# Substitutions in a nanobody against a molybdopterin synthase sulfur carrier

A glycine at the very end of the chain carries sulfur in the target, the molybdopterin synthase sulfur carrier subunit from Alphaproteobacteria. The binder, a nanobody, covers this tail and an adjoining patch of phenylalanines. All structures are computer models, and the effects on binding are predicted from them rather than measured.

Target: MKIFYFSWVREKVGISNEDFSLPQHVTNIEQLAKFLQSKGGGYSDAFADLSVIKAAVNREHVKLDCAISENDEVAFFPPVTGG

Starting nanobody: QVQLVETGGGLVQTGGSLRLSCKASGRSFLIIIMGWFRQAPGKERDFVAKIRWFDGSTTYADSVKGRFTISRDNASNMVYLLMNNLKPEDTAVYYCAAWVLDFDRPDVDGLQTYWGQGTQVTVSS

Computed backbone of the complex, before any changes:
């Protein structure tokens, strides 16, 4: 699995992307975000409040309950206000 | 990298209609929001309308509510602005804007904002 981090999510995590081995018990975006949060440090800071985190799977914006698999590409980014 | 190209500008009489189009093209990007801005001579660039790509929700400037309609075609990466009941005050260069995730430049700070070159709209009395 490839994970991308954008904007302040990237700044807090400290990297823009990583190759990630998906644990079998992690089956959706919310569970992935909680797993990443549990790694501590910048991950804990980045994923402290999931209500301000948006996600994409395979270049499509999704809800946190979206199912994921090992071959997916995931992105995490903040809410955007145009204008 | 993303390029935005506007079309559909021109000269129209007061009360007339125009439809602007904007195509987003490039590789390795995800559109989050697209929108329209306008700049009249000697003025700052003003917000006109935006649409959220995921759910199609729209926001309009008060000066255009009820006259302008923003829409999108996700499959073609197109955004449209239908402008009805045009007034001389609508005369401006209209710019397409997009807020995107750029997967070719993941190290760049923040979400990437792209602008088109603009298309002239002139409303005659």
């Amino acid at each position: 699995m490839k994970i991308f981090y954008f904007s302040w999510v990237r700044e807090k995590v400290g990297i823009s992307n990583e190759d990630f081995s998906l644990p079998q018990h992690v089956t959706n975006i919310e569970q992935l975000a909680k797993f990443l949060q549990s790694k501590g440090g910048g991950y804990s800071d980045a994923f402290a409040d999931l209500s301000v985190i948006k996600a994409a799977v395979n270049r499509e914006h999704v809800k946190l309950d979206c199912a994921i698999s090992e071959n997916d590409e995931v992105a995490f980014f903040p809410p955007v206000t145009g204008g | 990298q993303v390029q935005l190209v506007e079309t559909g500008g021109g000269l129209v009489q007061t009360g007339g209609s125009l439809r602007l189009s904007c195509k987003a093209s490039g590789r390795s990007f995800l559109i989050i929001i697209m929108g329209w801005f306008r700049q009249a001579p000697g003025k700052e660039r003003d917000f006109v309308a935006k649409i959220r790509w995921f759910d199609g929700s729209t926001t309009y400037a008060d000066s255009v509510k009820g006259r302008f309609t923003i829409s999108r075609d996700n499959a073609s990466n197109m955004v449209y602005l239908l402008m009805n009941n045009l007034k001389p005050e609508d005369t401006a260069v209209y710019y397409c804007a997009a807020w995107v995730l750029d997967f070719d430049r993941p190290d760049v700070d923040g979400l990437q904002t792209y602008w088109g070159q603009g298309t002239q709209v002139t409303v005659s009395s």

Numbering is sequential along each chain, not by an antibody scheme. Substitutions are always in the binder, and each step is compared with the parent, the best design so far.

## 1. Ile32→Pro, Pro106→Ser, Asp107→Glu

In CDR1, Ile32 rests on target Phe77 and Val80. In CDR3, Pro106 touches target Phe4 and Ser16, while Asp107 hydrogen-bonds to Arg10 and Ser16. The variant is a much poorer predicted binder. It has no reliable modelled pose, leaving the cause open.

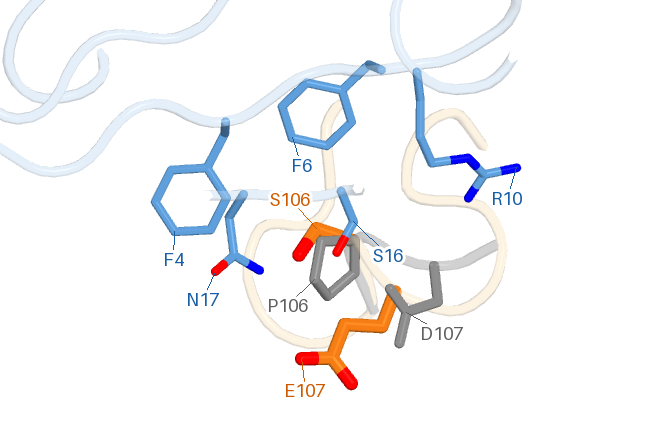
Pro106→Ser and Asp107→Glu near Phe4, Arg10 and Ser16, with old side chains gray, new ones orange and target residues blue. Throughout, dashed lines are the polar contacts of just the one model drawn; the discussion ignores those that don't recur across predictions.

## 2. Leu30→Tyr, Ile33→Phe

These CDR1 residues touch target Arg59 and Val80, respectively. The pair of substitutions is expected to hurt greatly. No dependable complex emerges; the rings may be too bulky.

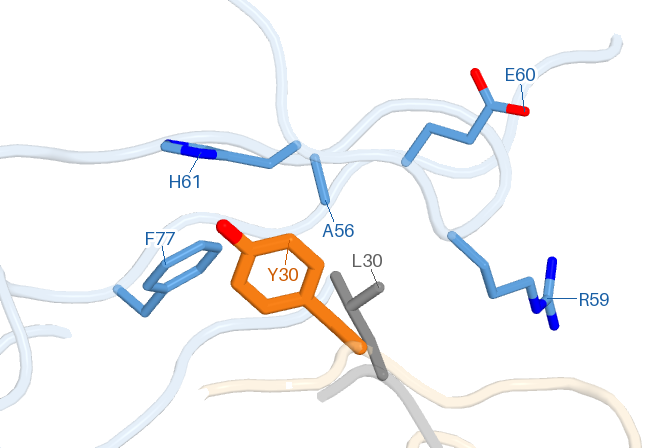
Leu30→Tyr near target Arg59, Glu60 and His61.

## 3. Pro106→Val

Pro106 lies against target Phe4 and Ser16. Valine gives a far better predicted binder and is carried forward. Its backbone hydrogen-bonds to target Arg10, and binder Asp109 and Leu111 now reach Ser7, as Ile33 does Thr81. Removing proline's ring may let CDR3 settle while keeping a small nonpolar side chain.

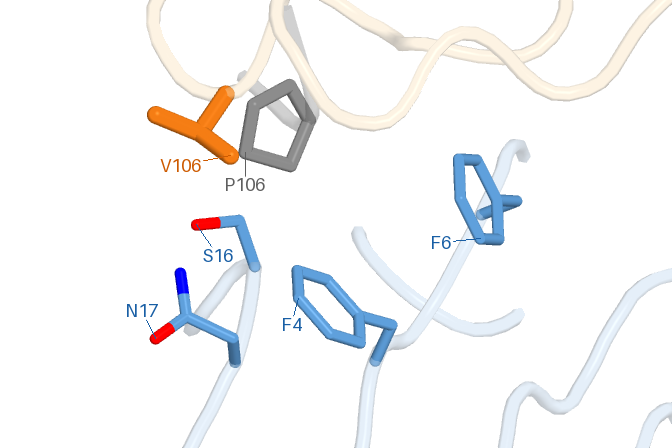
Pro106→Val near target Phe4, Phe6 and Ser16.

## 4. Phe29→Gln, Ile32→Tyr, Leu101→Met

Phe29 grazes target Arg59, Ile32 meets Phe77 and Val80, and CDR3's Leu101 sits on Phe6 and Phe77. Predicted binding is much poorer. The binder cannot be placed with confidence, though disturbing both residues on Phe77 is a plausible cause.

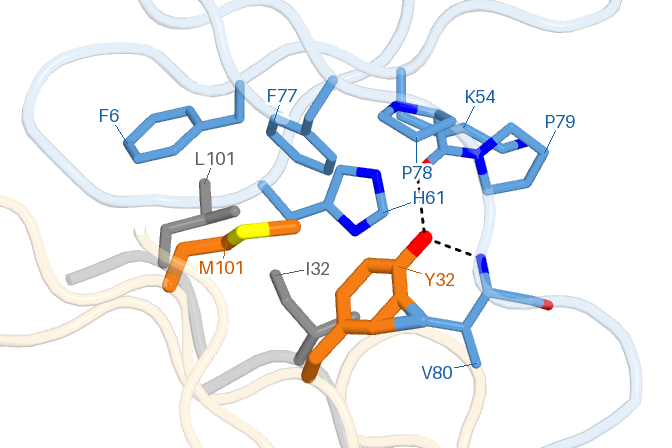
Ile32→Tyr and Leu101→Met near target Phe6, Phe77 and Val80.

## 5. Leu101→Pro

Leu101 bridges target Phe6 and Phe77. Proline is expected to hurt severely. No trustworthy pose results, perhaps because proline shortens the nonpolar reach and constrains the loop.

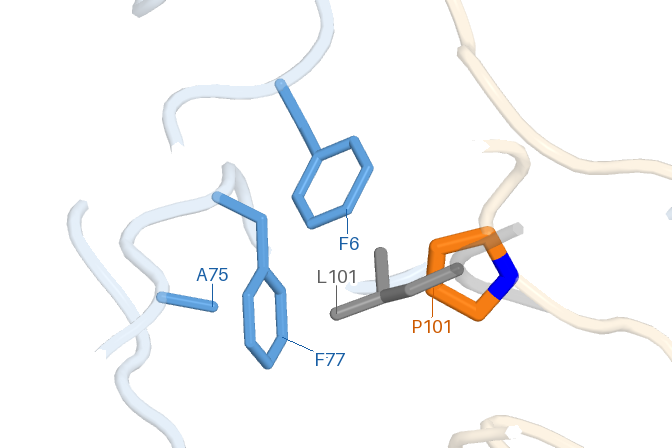
Leu101→Pro near target Phe6 and Phe77.

## 6. Leu30→Tyr, Asp109→Tyr

Leu30 touches target Arg59, and Asp109 in CDR3 hydrogen-bonds to the Ser7 backbone. This is a far poorer predicted binder. Its pose is uncertain, so neither tyrosine can be singled out.

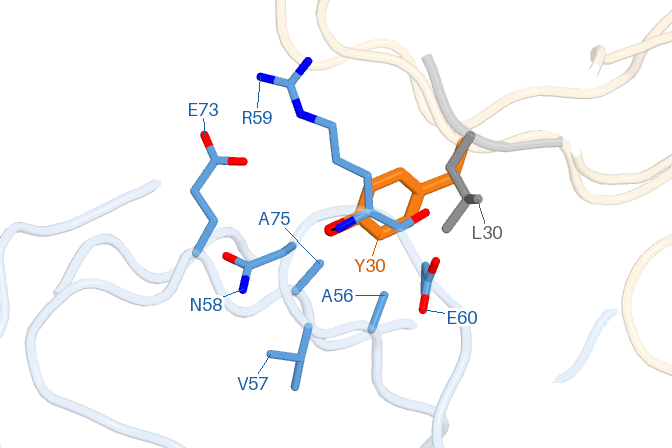
Leu30→Tyr near target Arg59 and Glu60.

## 7. Ile32→Leu, Phe103→Tyr

Ile32 contacts target Phe77 and Val80, while CDR3's Phe103 lies among Phe4, Phe6, Arg59 and Ala75. Together the substitutions are expected to help, and both enter the parent. Each new residue keeps the same partners, so the contacts do not explain the gain.

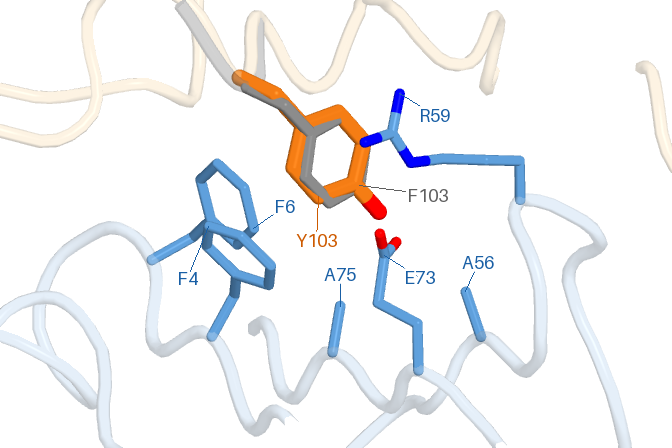
Phe103→Tyr near target Phe4, Phe6, Arg59 and Ala75.

## 8. Tyr103→Trp, Val108→Glu, Gln112→Tyr

Within CDR3, Tyr103 covers target Phe4, Phe6, Arg59 and Ala75, the Val108 backbone bonds to Arg10, and Gln112 has no lasting contact. The result is a better predicted binder and becomes the parent.

Trp103 gives up Ala75 but hydrogen-bonds to target Glu73. Glu108 keeps the backbone bond, and Tyr112 still has no regular partner. An indole, with its broad face and NH donor, may suit an aromatic patch edged by an acid, although its share of the gain is not isolated.

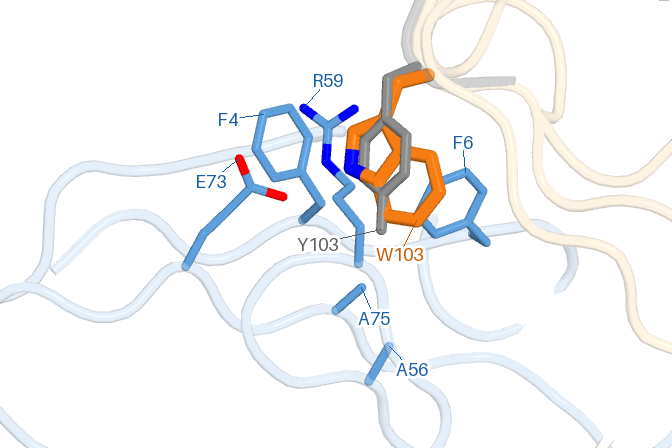
Tyr103→Trp near target Phe4, Phe6, Arg59 and Glu73.

## 9. Phe54→Trp, Leu101→Ile, Asp102→Asn

CDR2's Phe54 leans on target His61 and Lys63, Leu101 on Phe6 and Phe77, and Asp102 brushes Phe6. The combination is expected to hurt badly. Trp54 trades Lys63 for the target's Lys54 and Pro79, Ile101 keeps its partners, and Asn102 has none. Binder Leu30 leaves Arg59 and Glu60, suggesting a shifted fit.

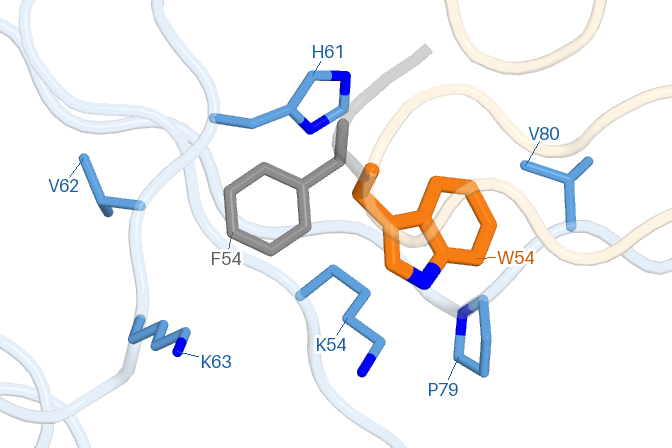
Phe54→Trp near target Lys54, His61, Lys63 and Pro79.

## 10. Ile33→Leu, Leu101→Ile

Ile33 lines the target's tail from Val80 to Gly82, and Leu101 meets Phe6 and Phe77. Swapping these isomers yields a much poorer predicted binder. Ile101 retains both rings, but Leu33 and binder Lys50 lose Gly82. Branching position appears to matter at one or both sites.

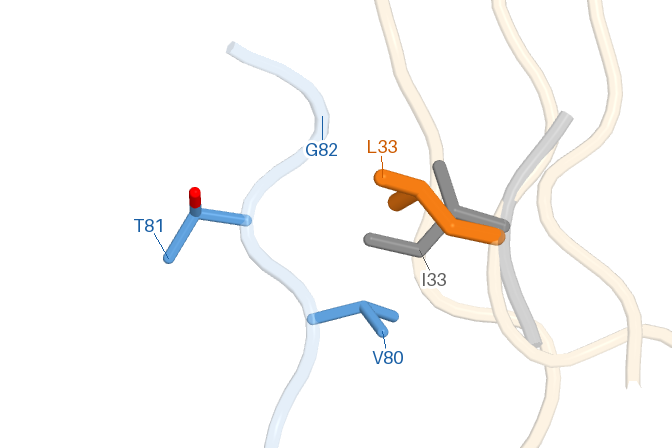
Ile33→Leu near target Val80, Thr81 and Gly82.

## 11. Leu30→Tyr, Gly110→Ser, Leu111→Pro

Leu30 spans target Arg59, Glu60 and His61. In CDR3, Gly110 skims Phe6, and Leu111 contacts Ser7, Pro78 and Val80. Predicted binding falls sharply. Tyr30 keeps only His61, while Ser110 and Pro111 make no stable contact, so lost packing is the likely cause.

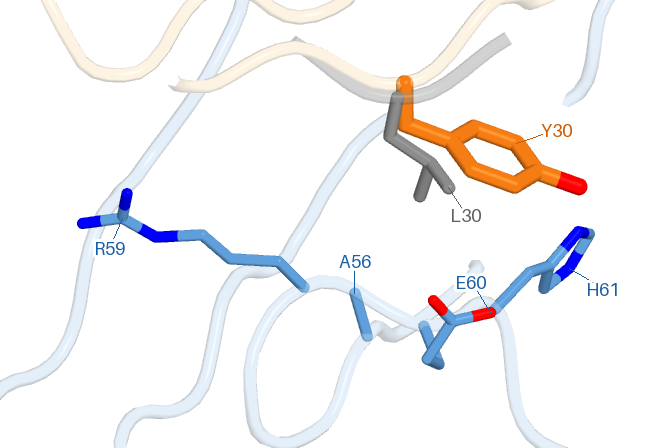
Leu30→Tyr near target Arg59, Glu60 and His61.

## 12. Phe54→Tyr

Phe54 rests against target His61 and Lys63. Tyrosine is expected to make little difference, and the parent stays. The ring keeps both partners, and its hydroxyl apparently adds nothing useful.

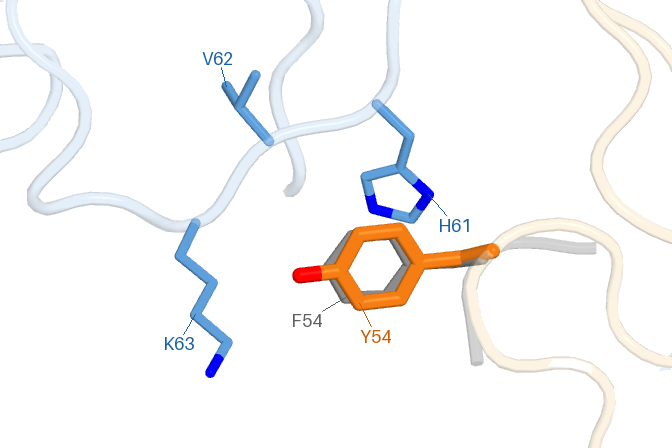
Phe54→Tyr near target His61 and Lys63.

## 13. Trp103→Tyr, Val106→Pro, Glu108→Ala

Trp103 covers target Phe4, Phe6 and Arg59 and bonds to Glu73, Val106 touches Phe4, Phe6 and Ser16, and the Glu108 backbone bonds to Arg10. A far poorer predicted binder results.

Tyr103 touches Glu73 without a hydrogen bond, and Ala108 disengages. Pro106 keeps its position's packing and bonds to Arg10 through its backbone, so that bond alone probably does not explain valine's advantage in step 3.

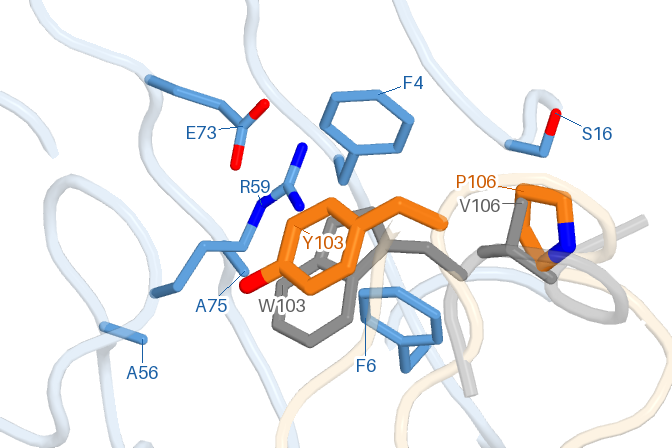
Trp103→Tyr and Val106→Pro near target Phe4, Phe6, Ser16 and Glu73.

## 14. Trp103→Leu

Trp103 combines packing on target Phe4, Phe6 and Arg59 with a hydrogen bond to Glu73. Leucine is expected to hurt greatly. It reaches the first three but cannot donate the bond. Nonpolar contact alone seems insufficient, with ring area, the donor or both contributing.

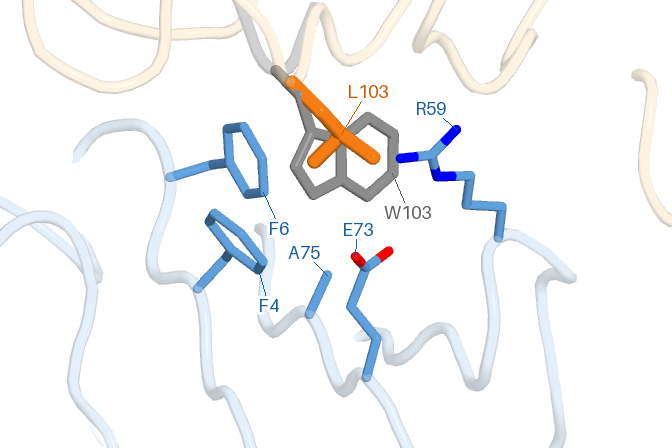
Trp103→Leu near target Phe4, Phe6, Arg59 and Glu73.

## 15. Trp103→Tyr, Val106→Pro, Glu108→Thr

Trp103 and Val106 share target Phe4 and Phe6, and the Glu108 backbone engages Arg10. This variant is a much poorer predicted binder. The Glu73 hydrogen bond disappears, Pro106 misses Phe4, and Thr108 has no consistent partner. The resemblance to step 13 suggests a cost from the shared reversions, from losing Glu108, or both.

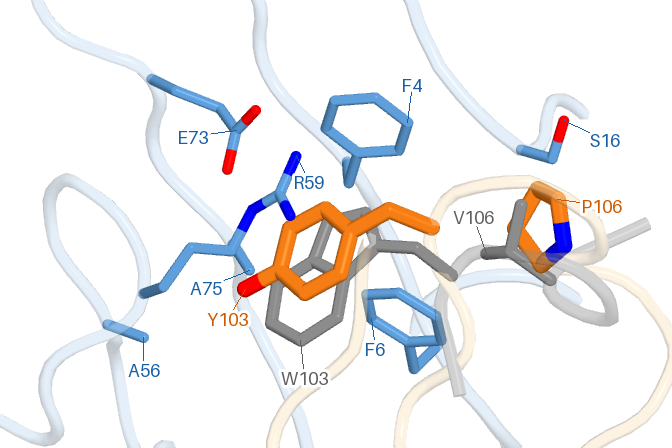
Trp103→Tyr and Val106→Pro near target Phe4, Phe6, Ser16 and Glu73.

## 16. Leu30→Gly, Asp107→Leu

Leu30 lies along target Arg59 to His61, and Asp107 hydrogen-bonds to Ser16. These substitutions are expected to hurt substantially. Gly30 only grazes Arg59, and Leu107 exchanges the Ser16 bond for a backbone bond to Arg10. Either loss could be responsible.

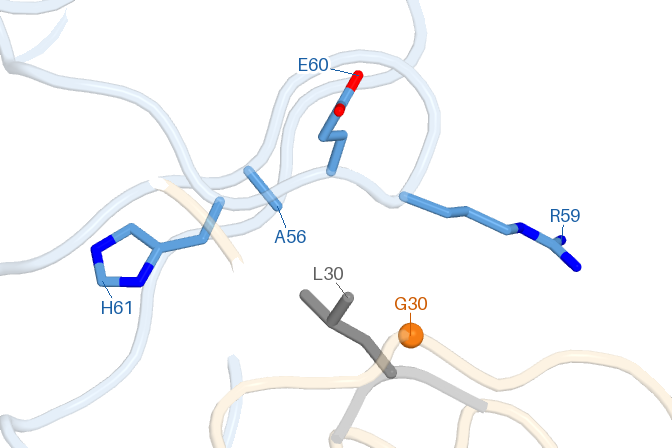
Leu30→Gly near target Arg59, Glu60 and His61.

## 17. Leu30→Glu

Leu30 packs against target Arg59, Glu60 and His61. With glutamate, predicted binding is far poorer. Glu30 bonds to the His61 backbone but leaves Arg59, and binder Trp103 loses its Glu73 bond. Placing an acid against target Glu60 may also be unfavorable.

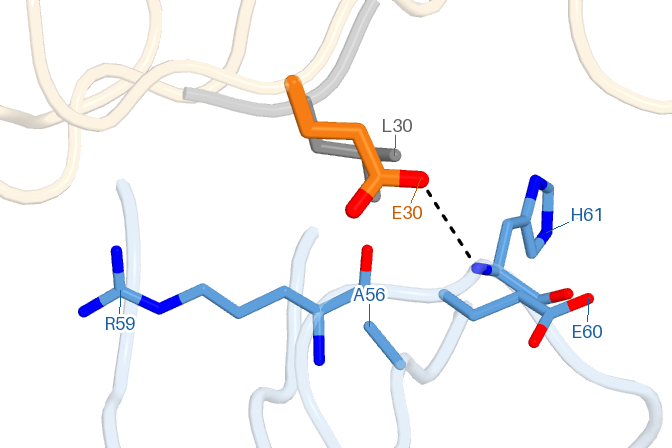
Leu30→Glu near target Arg59, Glu60 and His61.

## 18. Ile33→His, Phe54→Asp

Ile33 follows target Val80 to Gly82, and Phe54 contacts His61 and Lys63. The pair makes a much poorer predicted binder. His33 bonds to the Thr81 backbone and Asp54 forms a salt bridge with the target's Lys54, but packing on Thr81, Gly82 and Lys63 is lost. The polar gains apparently do not compensate, and binder Arg52 now sits near that like-charged lysine.

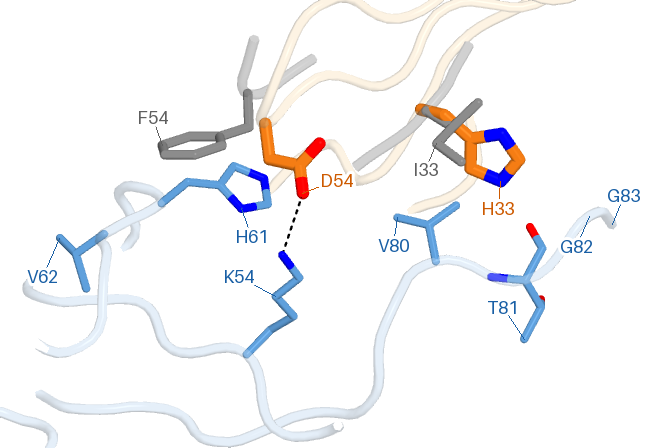
Ile33→His and Phe54→Asp near target Lys54, His61, Val80 and Thr81.

## What the predictions favor

The best design comes from step 8. It carries Ile32→Leu, Phe103→Trp, Pro106→Val, Val108→Glu and Gln112→Tyr, and is a far better predicted binder than the start, with a confidently modelled interface.

Final nanobody: QVQLVETGGGLVQTGGSLRLSCKASGRSFLILIMGWFRQAPGKERDFVAKIRWFDGSTTYADSVKGRFTISRDNASNMVYLLMNNLKPEDTAVYYCAAWVLDWDRVDEDGLYTYWGQGTQVTVSS

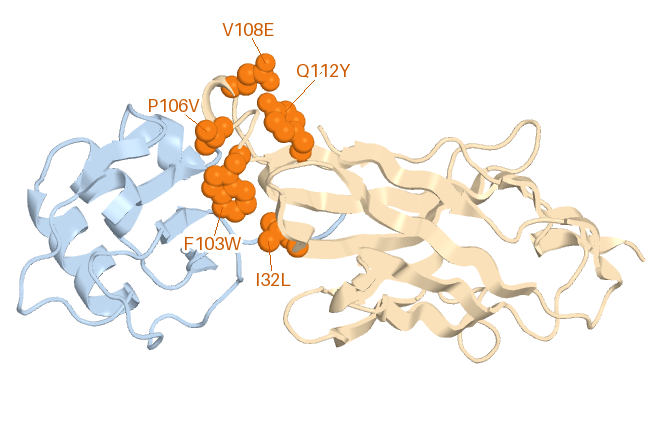
The final complex, with the target pale blue, the binder pale orange and side chains that differ from the start as orange spheres.

On the target's Phe4, Phe6 and Phe77, the predictions favor close nonpolar packing from binder Leu32, Leu101, Val106 and Trp103, whose large ring also offers a hydrogen bond to target Glu73. Along the tail they favor the aliphatic Ile33 and Leu111. Beside target Arg59 to Lys63, they favor leucine at binder position 30 and phenylalanine or tyrosine at 54. Binder residues 107 to 109 supply hydrogen bonds to target Ser16, Arg10 and Ser7, largely through the backbone.

Single substitutions argue against proline at 101 or 106, leucine at 103 and glutamate at 30. Tyrosine at 30, isoleucine at 101 and replacements at 33 appear only in poorer combinations, so the case against each is less direct. In these models, a new polar contact generally does not repay lost packing.